# A nanobody against the helical face of an HPt domain

The target was an HPt domain-containing protein from Planctomycetota, possibly a single domain of it: MNAKSDMSKLSSEQRQRFASAIERVGDDEDILIVLAEMASEDAPVLMKKLEGEISNGFFDAAAQTAHALKGLLSTFETGEPVEGLQSLIDSARQGDEKETTQLFNSLKPELLNLVDLVSQLP

The starting nanobody was: DVQLVESGGGLVQPGGSLRLSCAASGRTDSIFLMGWFRQAPGKEREFIGAINVGSGRTYYALSEYGRFTISRDNSKNTLYLQMNSLRPEDTAVYYCAALSWEGGDDADFERYWGQGTLVTVSS

The two are predicted to dock like this:
């Protein structure tokens, strides 16, 4: 049973921002809320791990971590900054230190903003 | 493709317990979330809870408390729902669901459903 509060937890701004995500989960906002809780817990950990792997030159590991991060956030956003994680994955798989670092630094503020918006979902 | 098969439903007296199973087969290595739903006659489908396949962390609907426990056996690709202190209101068809990543590195996922298993709690 969903309580009345579960049906009314998202603001109209949140419903508009995440309309595609809601559609992807079959209009089941309960599923979206679970996925948001998962992302809020896991994305900061993956971000820190990815940053460390890039700065230590562990590019195969960085590619795997970026792939996990992309998968986690793709629920909520299929465009930028999530789309840009694919360029980061590809660069890390090639072992391109300079490009991988530059891509991460450019993506990081937008990724953190997306994670913040997701964490505000109930 | 992923196939989900629920089992363990049946008739139980109020106050009793049941453990439901959901065996996953097919392309199971891309499954990242599994969960349980139920649908009582004449009602809309209700979310019970889910488990993150990678971390093992569980999430429950706000209306669900310590009567139900979700767990998973990774070696068998099997999801469980332990239901205790059952009540007539728990009578429903119980469905297993999974989210699986689709198509390599693209960030799409697909949702799969089992056929359901009936739980009847008689007064």
């Amino acid at each position: 049973m969903n309580a009345k509060s579960d049906m009314s937890k998202l603001s109209s701004e949140q419903r508009q921002r995440f309309a595609s995500a809601i559609e992807r989960v079959g209009d089941d906002e309960d599923i979206l809320i679970v996925l948001a809780e998962m992302a809020s817990e896991d994305a900061p950990v993956l971000m820190k791990k990815l940053e460390g792997e890039i700065s230590n030159g562990f590019f195969d590991a960085a590619a795997q971590t970026a792939h996990a991060l992309k998968g986690l956030l793709s629920t909520f956003e299929t465009g930028e900054p999530v789309e840009g994680l694919q360029s980061l994955i590809d660069s890390a798989r090639q072992g391109d230190e300079k490009e991988t670092t530059q891509l991460f630094n450019s993506l990081k503020p937008e990724l953190l903003n997306l994670v913040d918006l997701v964490s505000q979902l109930p | 493709d992923v196939q989900l098969v629920e089992s363990g439903g049946g008739l139980v007296q109020p106050g009793g317990s049941l453990r439901l199973s959901c065996a996953a087969s097919g392309r199971t290595d891309s499954i990242f979330l599994m969960g349980w739903f139920r649908q009582a006659p004449g009602k809309e489908r209700e979310f019970i809870g889910a488990i993150n396949v990678g971390s093992g962390r569980t999430y429950y609907a706000l209306s669900e408390y310590g009567r139900f426990t979700i767990s998973r056996d990774n070696s068998k690709n099997t999801l469980y729902l332990q239901m205790n202190s059952l009540r007539p209101e728990d009578t429903a068809v119980y469905y297993c669901a999974a989210l699986s990543w689709e198509g390599g590195d693209d960030a799409d996922f697909e949702r799969y459903w089992g056929q359901g298993t009936l739980v009847t709690v008689s007064s």

The site lay mostly on helices. The target's Val25, Ile31, Val34, Leu35 and Met38 offered a hydrophobic surface bordered by the acidic Asp28, Asp30, Glu37 and Glu41, while a second stretch ran from His67 to Thr75.

All structures and binding effects described here were predicted by computation, and none is an experimental finding. Each mutant was compared with the parent sequence, meaning the best design at that point. Numbering is sequential along each chain and follows no antibody scheme.

## CDR2, CDR3 and the helices beneath them

The Tyr59Gln mutant, altered in CDR2, came out behind in the prediction. Tyrosine had lain across the target's Val34, Glu37 and Met38. The mutant could not be placed reliably, so loss of the ring's broad surface is only a likely explanation.

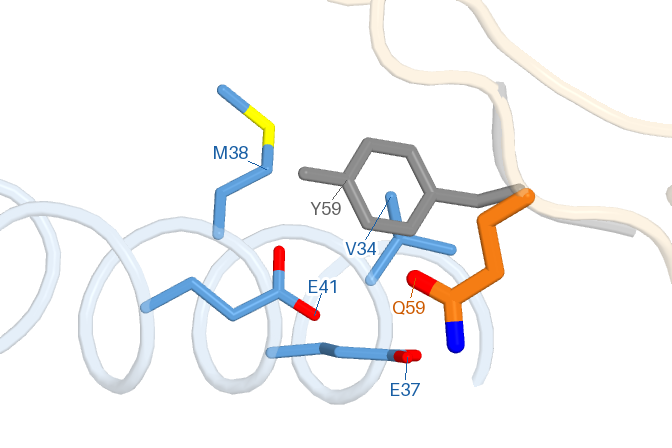
Tyr59Gln overlaid on the parent's pose, with the old side chain gray, the new one orange, and target Val34, Glu37, Met38 and Glu41 blue. Each close-up shows one of several predicted models, with close polar atoms joined by dashes; only those that persist from model to model count as bonds in the text.

Ala107Phe, in CDR3, brought a large predicted gain and entered the parent sequence. Alanine had touched only the target's Ser74, whereas phenylalanine reached His67, Lys70 and Gly71. Glycine leaves a helix surface exposed, and the flat ring probably filled that space.

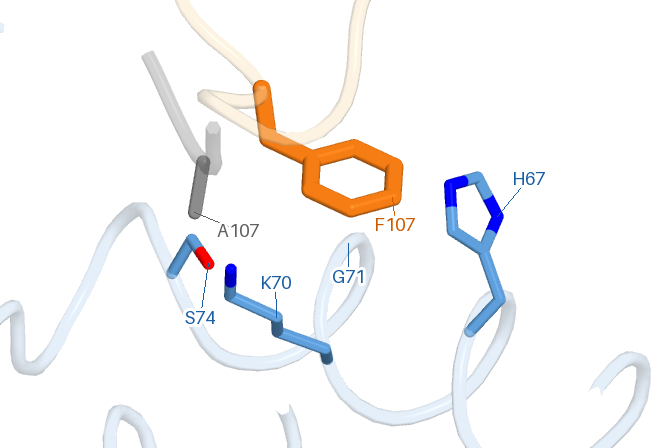
Ala107Phe beside target His67, Lys70, Gly71 and Ser74.

With Leu99Ala, also in CDR3, predicted binding was greatly reduced. Leucine had rested against the target's Leu35. No dependable structure emerged, but a methyl group was presumably too short to preserve this hydrophobic contact.

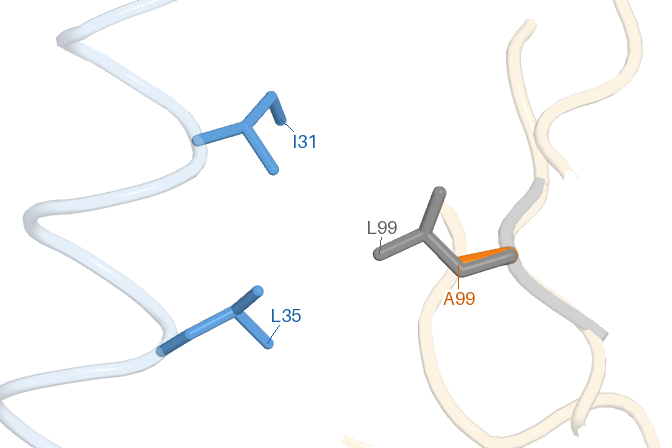
Leu99Ala overlaid on the parent's pose, near target Ile31 and Leu35.

Tyr59Ile with Asp105Glu was predicted to be severely damaging. In the parent sequence, Tyr59 now also hydrogen-bonded to the target's Glu41, and the backbone of CDR3's Asp105 bonded to target Lys70. Isoleucine lacks both ring and hydroxyl, but the mutant's placement was uncertain and the mutations' effects could not be separated.

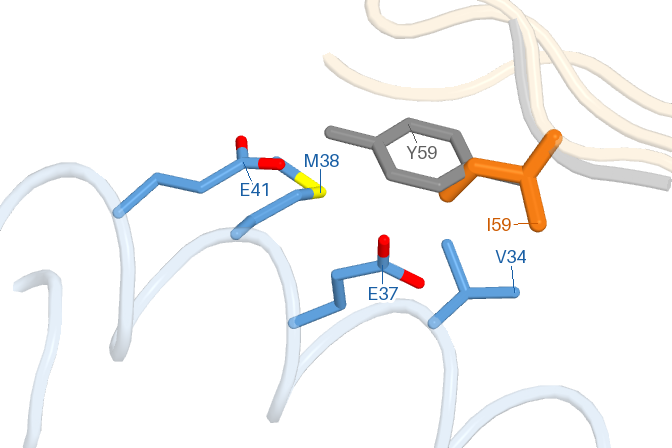
Tyr59Ile overlaid on the parent's pose, near target Val34, Glu37, Met38 and Glu41.

Combining Tyr59Asp and Phe107Asn gave a large predicted loss. Small polar groups replaced the rings covering the target's Met38 and Gly71 regions, and no convincing complex formed. Aspartate may also have been repelled by target Glu37 and Glu41.

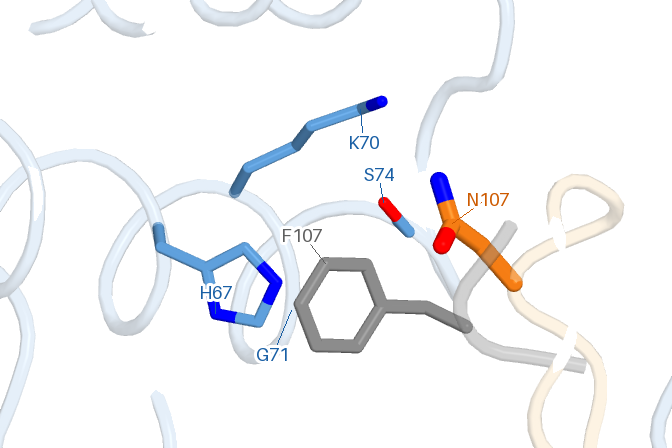
Phe107Asn overlaid on the parent's pose, near target His67, Lys70, Gly71 and Ser74.

## The surface from target Val25 to Met38

The mutant carrying Tyr59Asp and Phe109Arg came out far behind in the prediction. Phe109, in CDR3, had leaned on the target's Val25. Both mutations put charges where rings had met nonpolar surface, a plausible penalty, although the new contacts remained unresolved.

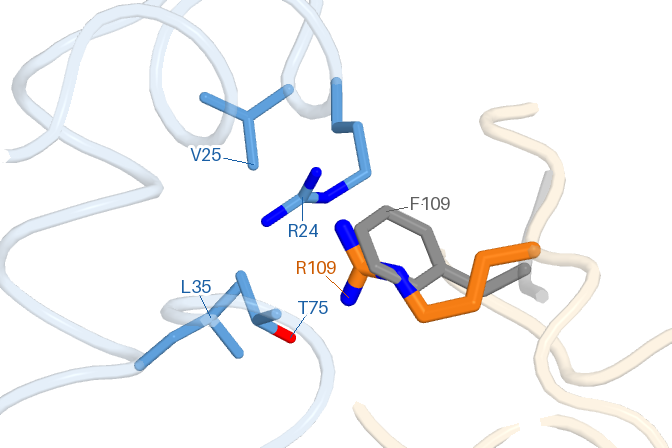
Phe109Arg overlaid on the parent's pose, near target Arg24, Val25, Leu35 and Thr75.

Under Tyr59Phe and Leu99Val, the modelled interface deteriorated sharply. Phenylalanine lacked the hydroxyl that had bonded to target Glu41, and valine had less reach toward target Leu35. Either could have mattered, and there was no trustworthy pose to inspect.

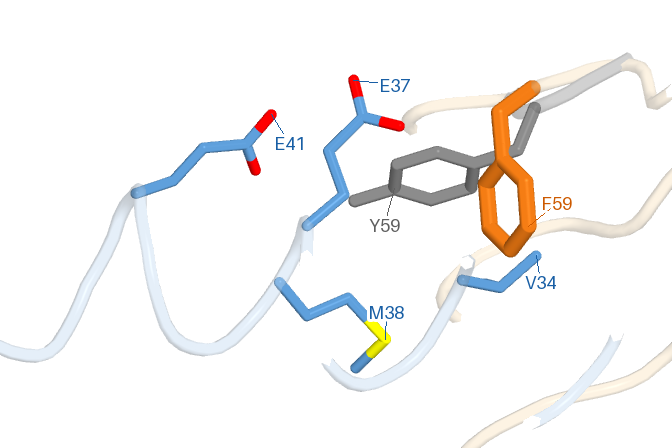
Tyr59Phe overlaid on the parent's pose, near target Val34, Glu37, Met38 and Glu41.

Asn52Leu with Phe109Tyr greatly reduced predicted binding. CDR2's Asn52 had touched the target's Met38, and Phe109 its Val25. A branched leucine or an added hydroxyl may have fitted poorly, but the geometry was too uncertain to tell.

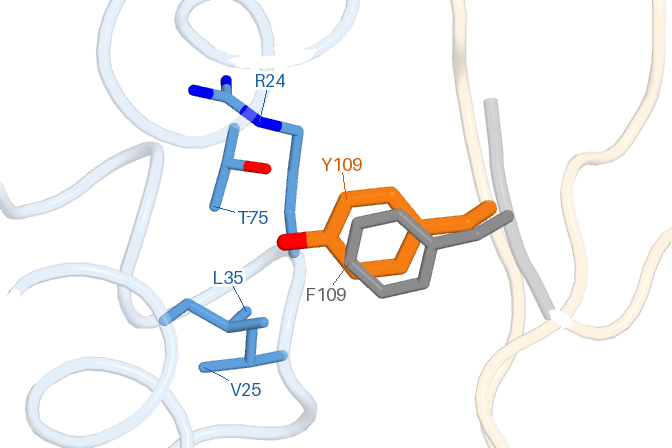
Phe109Tyr beside target Arg24, Val25, Leu35 and Thr75.

Asn52Met and Trp101Leu together produced a heavy predicted loss. Asn52 had met the target's Met38, while CDR3's Trp101 had only grazed its Gly71. These modest contacts did not explain the result, and the mutant found no well-defined position.

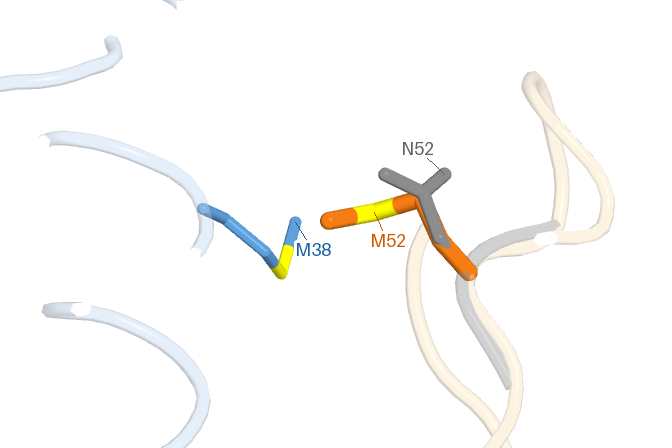
Asn52Met overlaid on the parent's pose, near target Met38.

Phe109Trp alone was predicted to be strongly damaging. The larger ring kept the contact with target Val25, reached Arg24 and hydrogen-bonded to Thr75. Elsewhere, however, framework Arg45 lost its salt bridge to target Asp28, and Tyr59 its bond to target Glu41. Accommodating the indole apparently disturbed the wider interface.

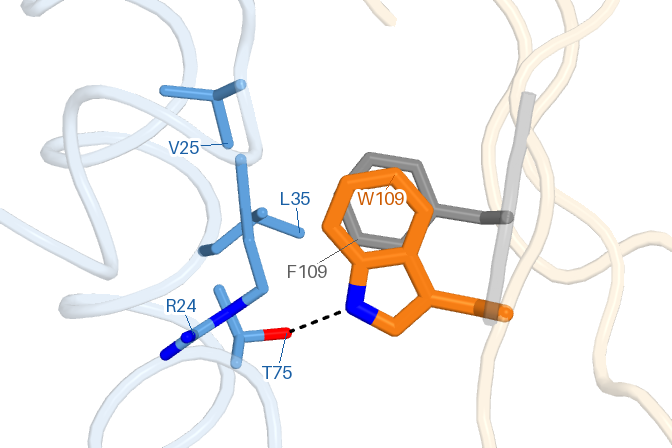
Phe109Trp beside target Arg24, Val25, Leu35 and Thr75.

## CDR1, CDR2 and the acidic border

Met34Glu in CDR1 with Arg57Lys in CDR2 improved predicted binding, and both were carried forward. Binder residue 34 had no persistent target contact before or after, while lysine kept arginine's packing and salt bridge with target Glu41. The contacts therefore revealed neither the cause of the gain nor which mutation supplied it.

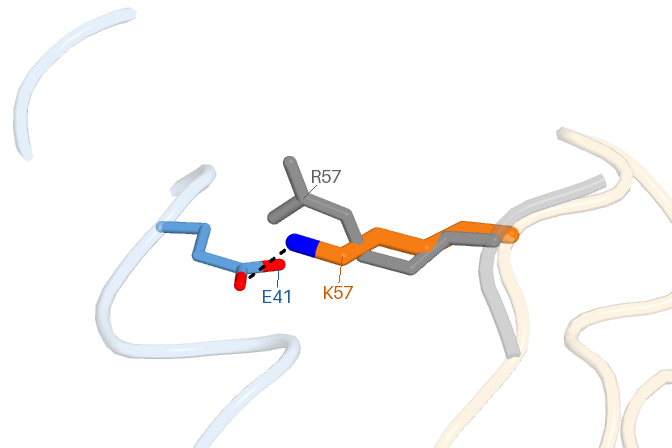
Arg57Lys beside target Glu41.

With Leu33Tyr in CDR1 and Tyr59Ser, the modelled interface deteriorated greatly. Leu33 had touched target Val34; tyrosine instead reached Leu35, Met38 and Leu72 and hydrogen-bonded to Asp42. Ser59 retained target Val34 and bonded to Glu37, but gave up Met38 and Glu41. The nanobody shifted, drawing Phe107 away from target His67 and Lys70 toward Thr75. The new contacts seemingly could not repay those surrendered.

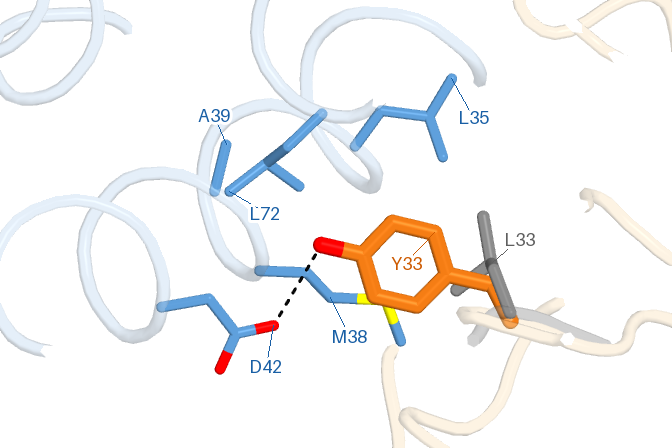
Leu33Tyr with the parent overlaid on the new pose, near target Leu35, Met38, Ala39, Asp42 and Leu72.

Tyr59His came out behind in the prediction. Histidine still lay against the target's Val34 and Glu37, but lost Met38 and moved its hydrogen bond from Glu41 to Glu37. Framework Phe37 also parted from target Asp28. The smaller ring probably could not span the surface that tyrosine covered.

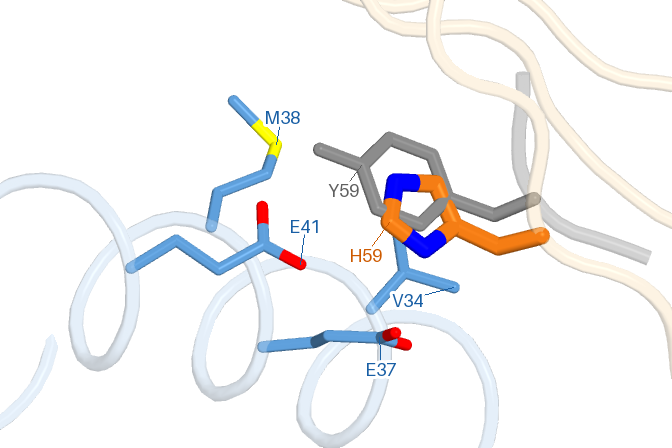
Tyr59His beside target Val34, Glu37, Met38 and Glu41.

## CDR3 around target Val25 and Gly71

The CDR3 pair Ser100Ala and Arg111Ile was predicted to be advantageous and joined the parent sequence. Neither residue at position 100 made lasting contact with the target. Arg111 had bonded to the backbone of target Val25 and formed a salt bridge with Asp28, whereas isoleucine nestled against Val25 and Ile31. Burying nonpolar surface may have outweighed those polar bonds, although an indirect contribution from Ala100 could not be excluded.

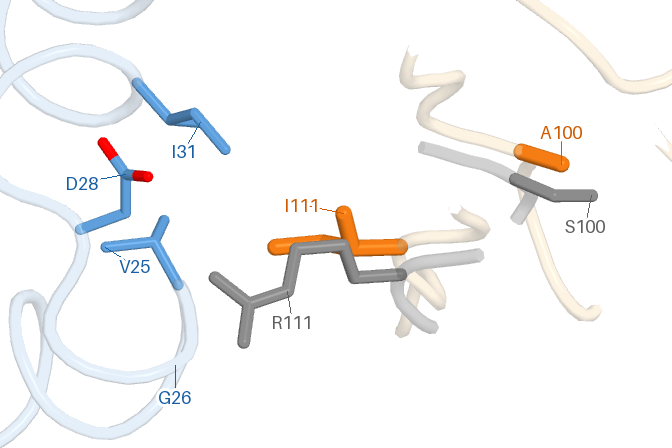
Arg111Ile and Ser100Ala with target Val25, Gly26, Asp28 and Ile31.

Phe107Tyr led to a predicted loss. Like phenylalanine in the parent sequence, tyrosine covered the target's His67, Lys70, Gly71 and Ser74 and bonded through its backbone to Arg24. It also added hydrogen bonds to His67, so the contacts alone did not explain the loss. Stripping water from the hydroxyl may have cost more than those bonds returned.

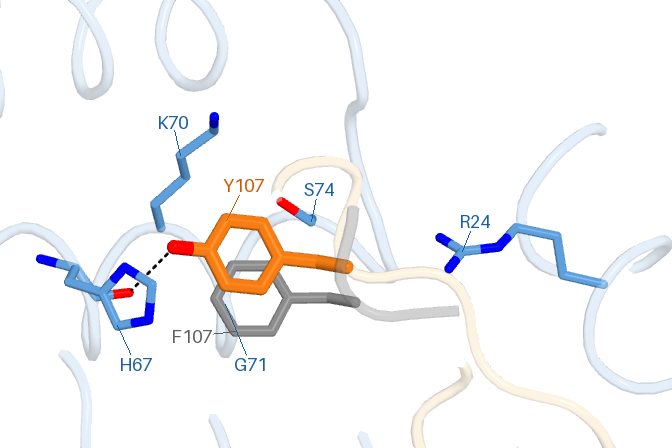
Phe107Tyr beside target Arg24, His67, Lys70, Gly71 and Ser74.

For Leu33Ile with Phe107Pro, predicted binding was sharply reduced. Ile33 kept target Leu35 and Met38 but lost Val34. Proline retained only target Lys70 and Ser74, and the backbone bond to Arg24 disappeared. The nanobody also moved, breaking Tyr59's bond to target Glu41 and Leu99's contact with target Ile31. Altered branching or a constrained loop could each have contributed.

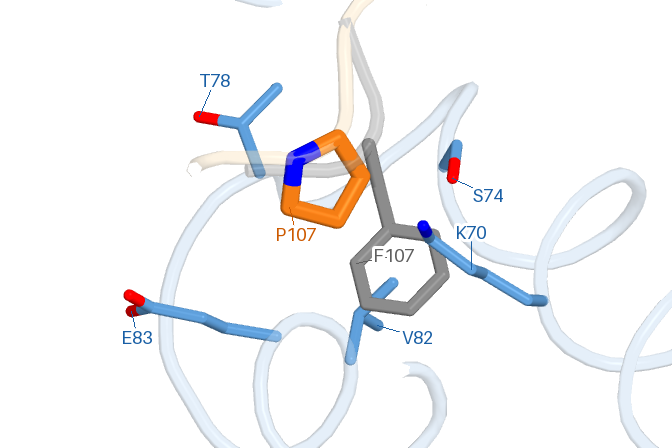
Phe107Pro with the parent overlaid on the new pose, near target Lys70, Ser74, Thr78, Val82 and Glu83.

The Phe107Thr mutant came out behind in the prediction. Threonine touched the target's Lys70 and Gly71 but no longer engaged His67, Ser74 or Arg24. A new bond from the backbone of Asp105 to target His67 apparently did not make up for the missing ring.

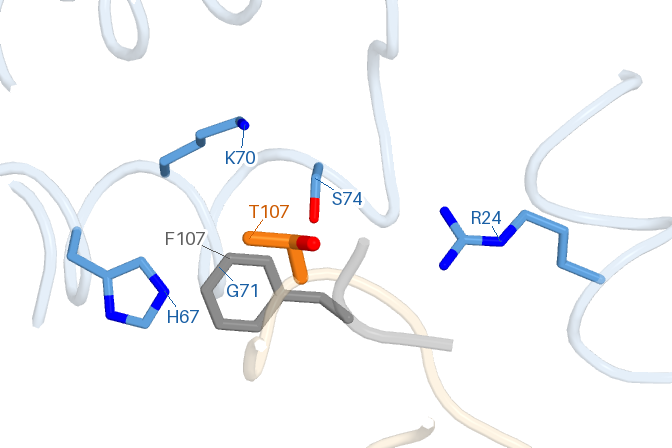
Phe107Thr beside target Arg24, His67, Lys70, Gly71 and Ser74.

## The interface as a whole

The best design combined Met34Glu, Arg57Lys, Ser100Ala, Ala107Phe and Arg111Ile. It came out far ahead of the starting nanobody in the prediction, with a confidently modelled interface.

Its sequence was: DVQLVESGGGLVQPGGSLRLSCAASGRTDSIFLEGWFRQAPGKEREFIGAINVGSGKTYYALSEYGRFTISRDNSKNTLYLQMNSLRPEDTAVYYCAALAWEGGDDFDFEIYWGQGTLVTVSS

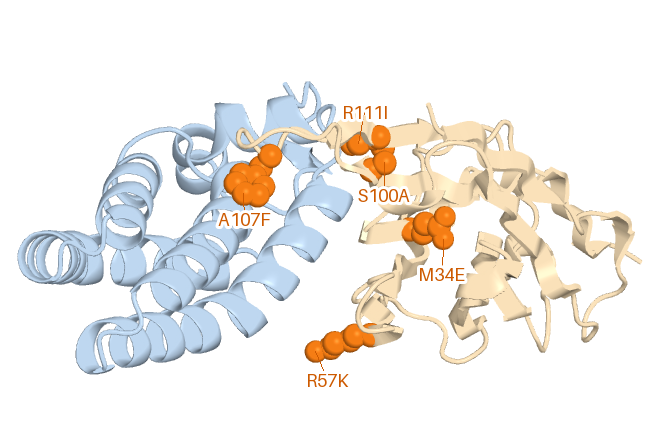
The final complex, with the target pale blue, the binder pale orange and side chains that differ from the start as orange spheres.

The predictions favored well-fitted hydrophobic packing with polar bonds at its edges. The clearest preferences were phenylalanine at binder position 107, over the target's Gly71 region, and tyrosine at 59, spanning target Val34 to Glu41. Leucine was preferred to alanine at 99, against target Leu35, and phenylalanine to tryptophan at 109, against target Val25. Isoleucine at 111, tested only alongside Ala100, extended this nonpolar surface.

Leu33, Phe37, Phe47 and Asn52 completed the modelled packing. Around it, Arg45 and Lys57 paired with target Asp28 and Glu41, while Asp105 and Asp108 engaged target His67 and Arg24, although none of these binder positions was tested alone.

The predictions argued against shrinking the side chains at 59, 99 or 107, enlarging the ring at 109, or adding a hydroxyl to the ring at 107. They also disfavored mutants that gained local contacts while pulling established ones apart.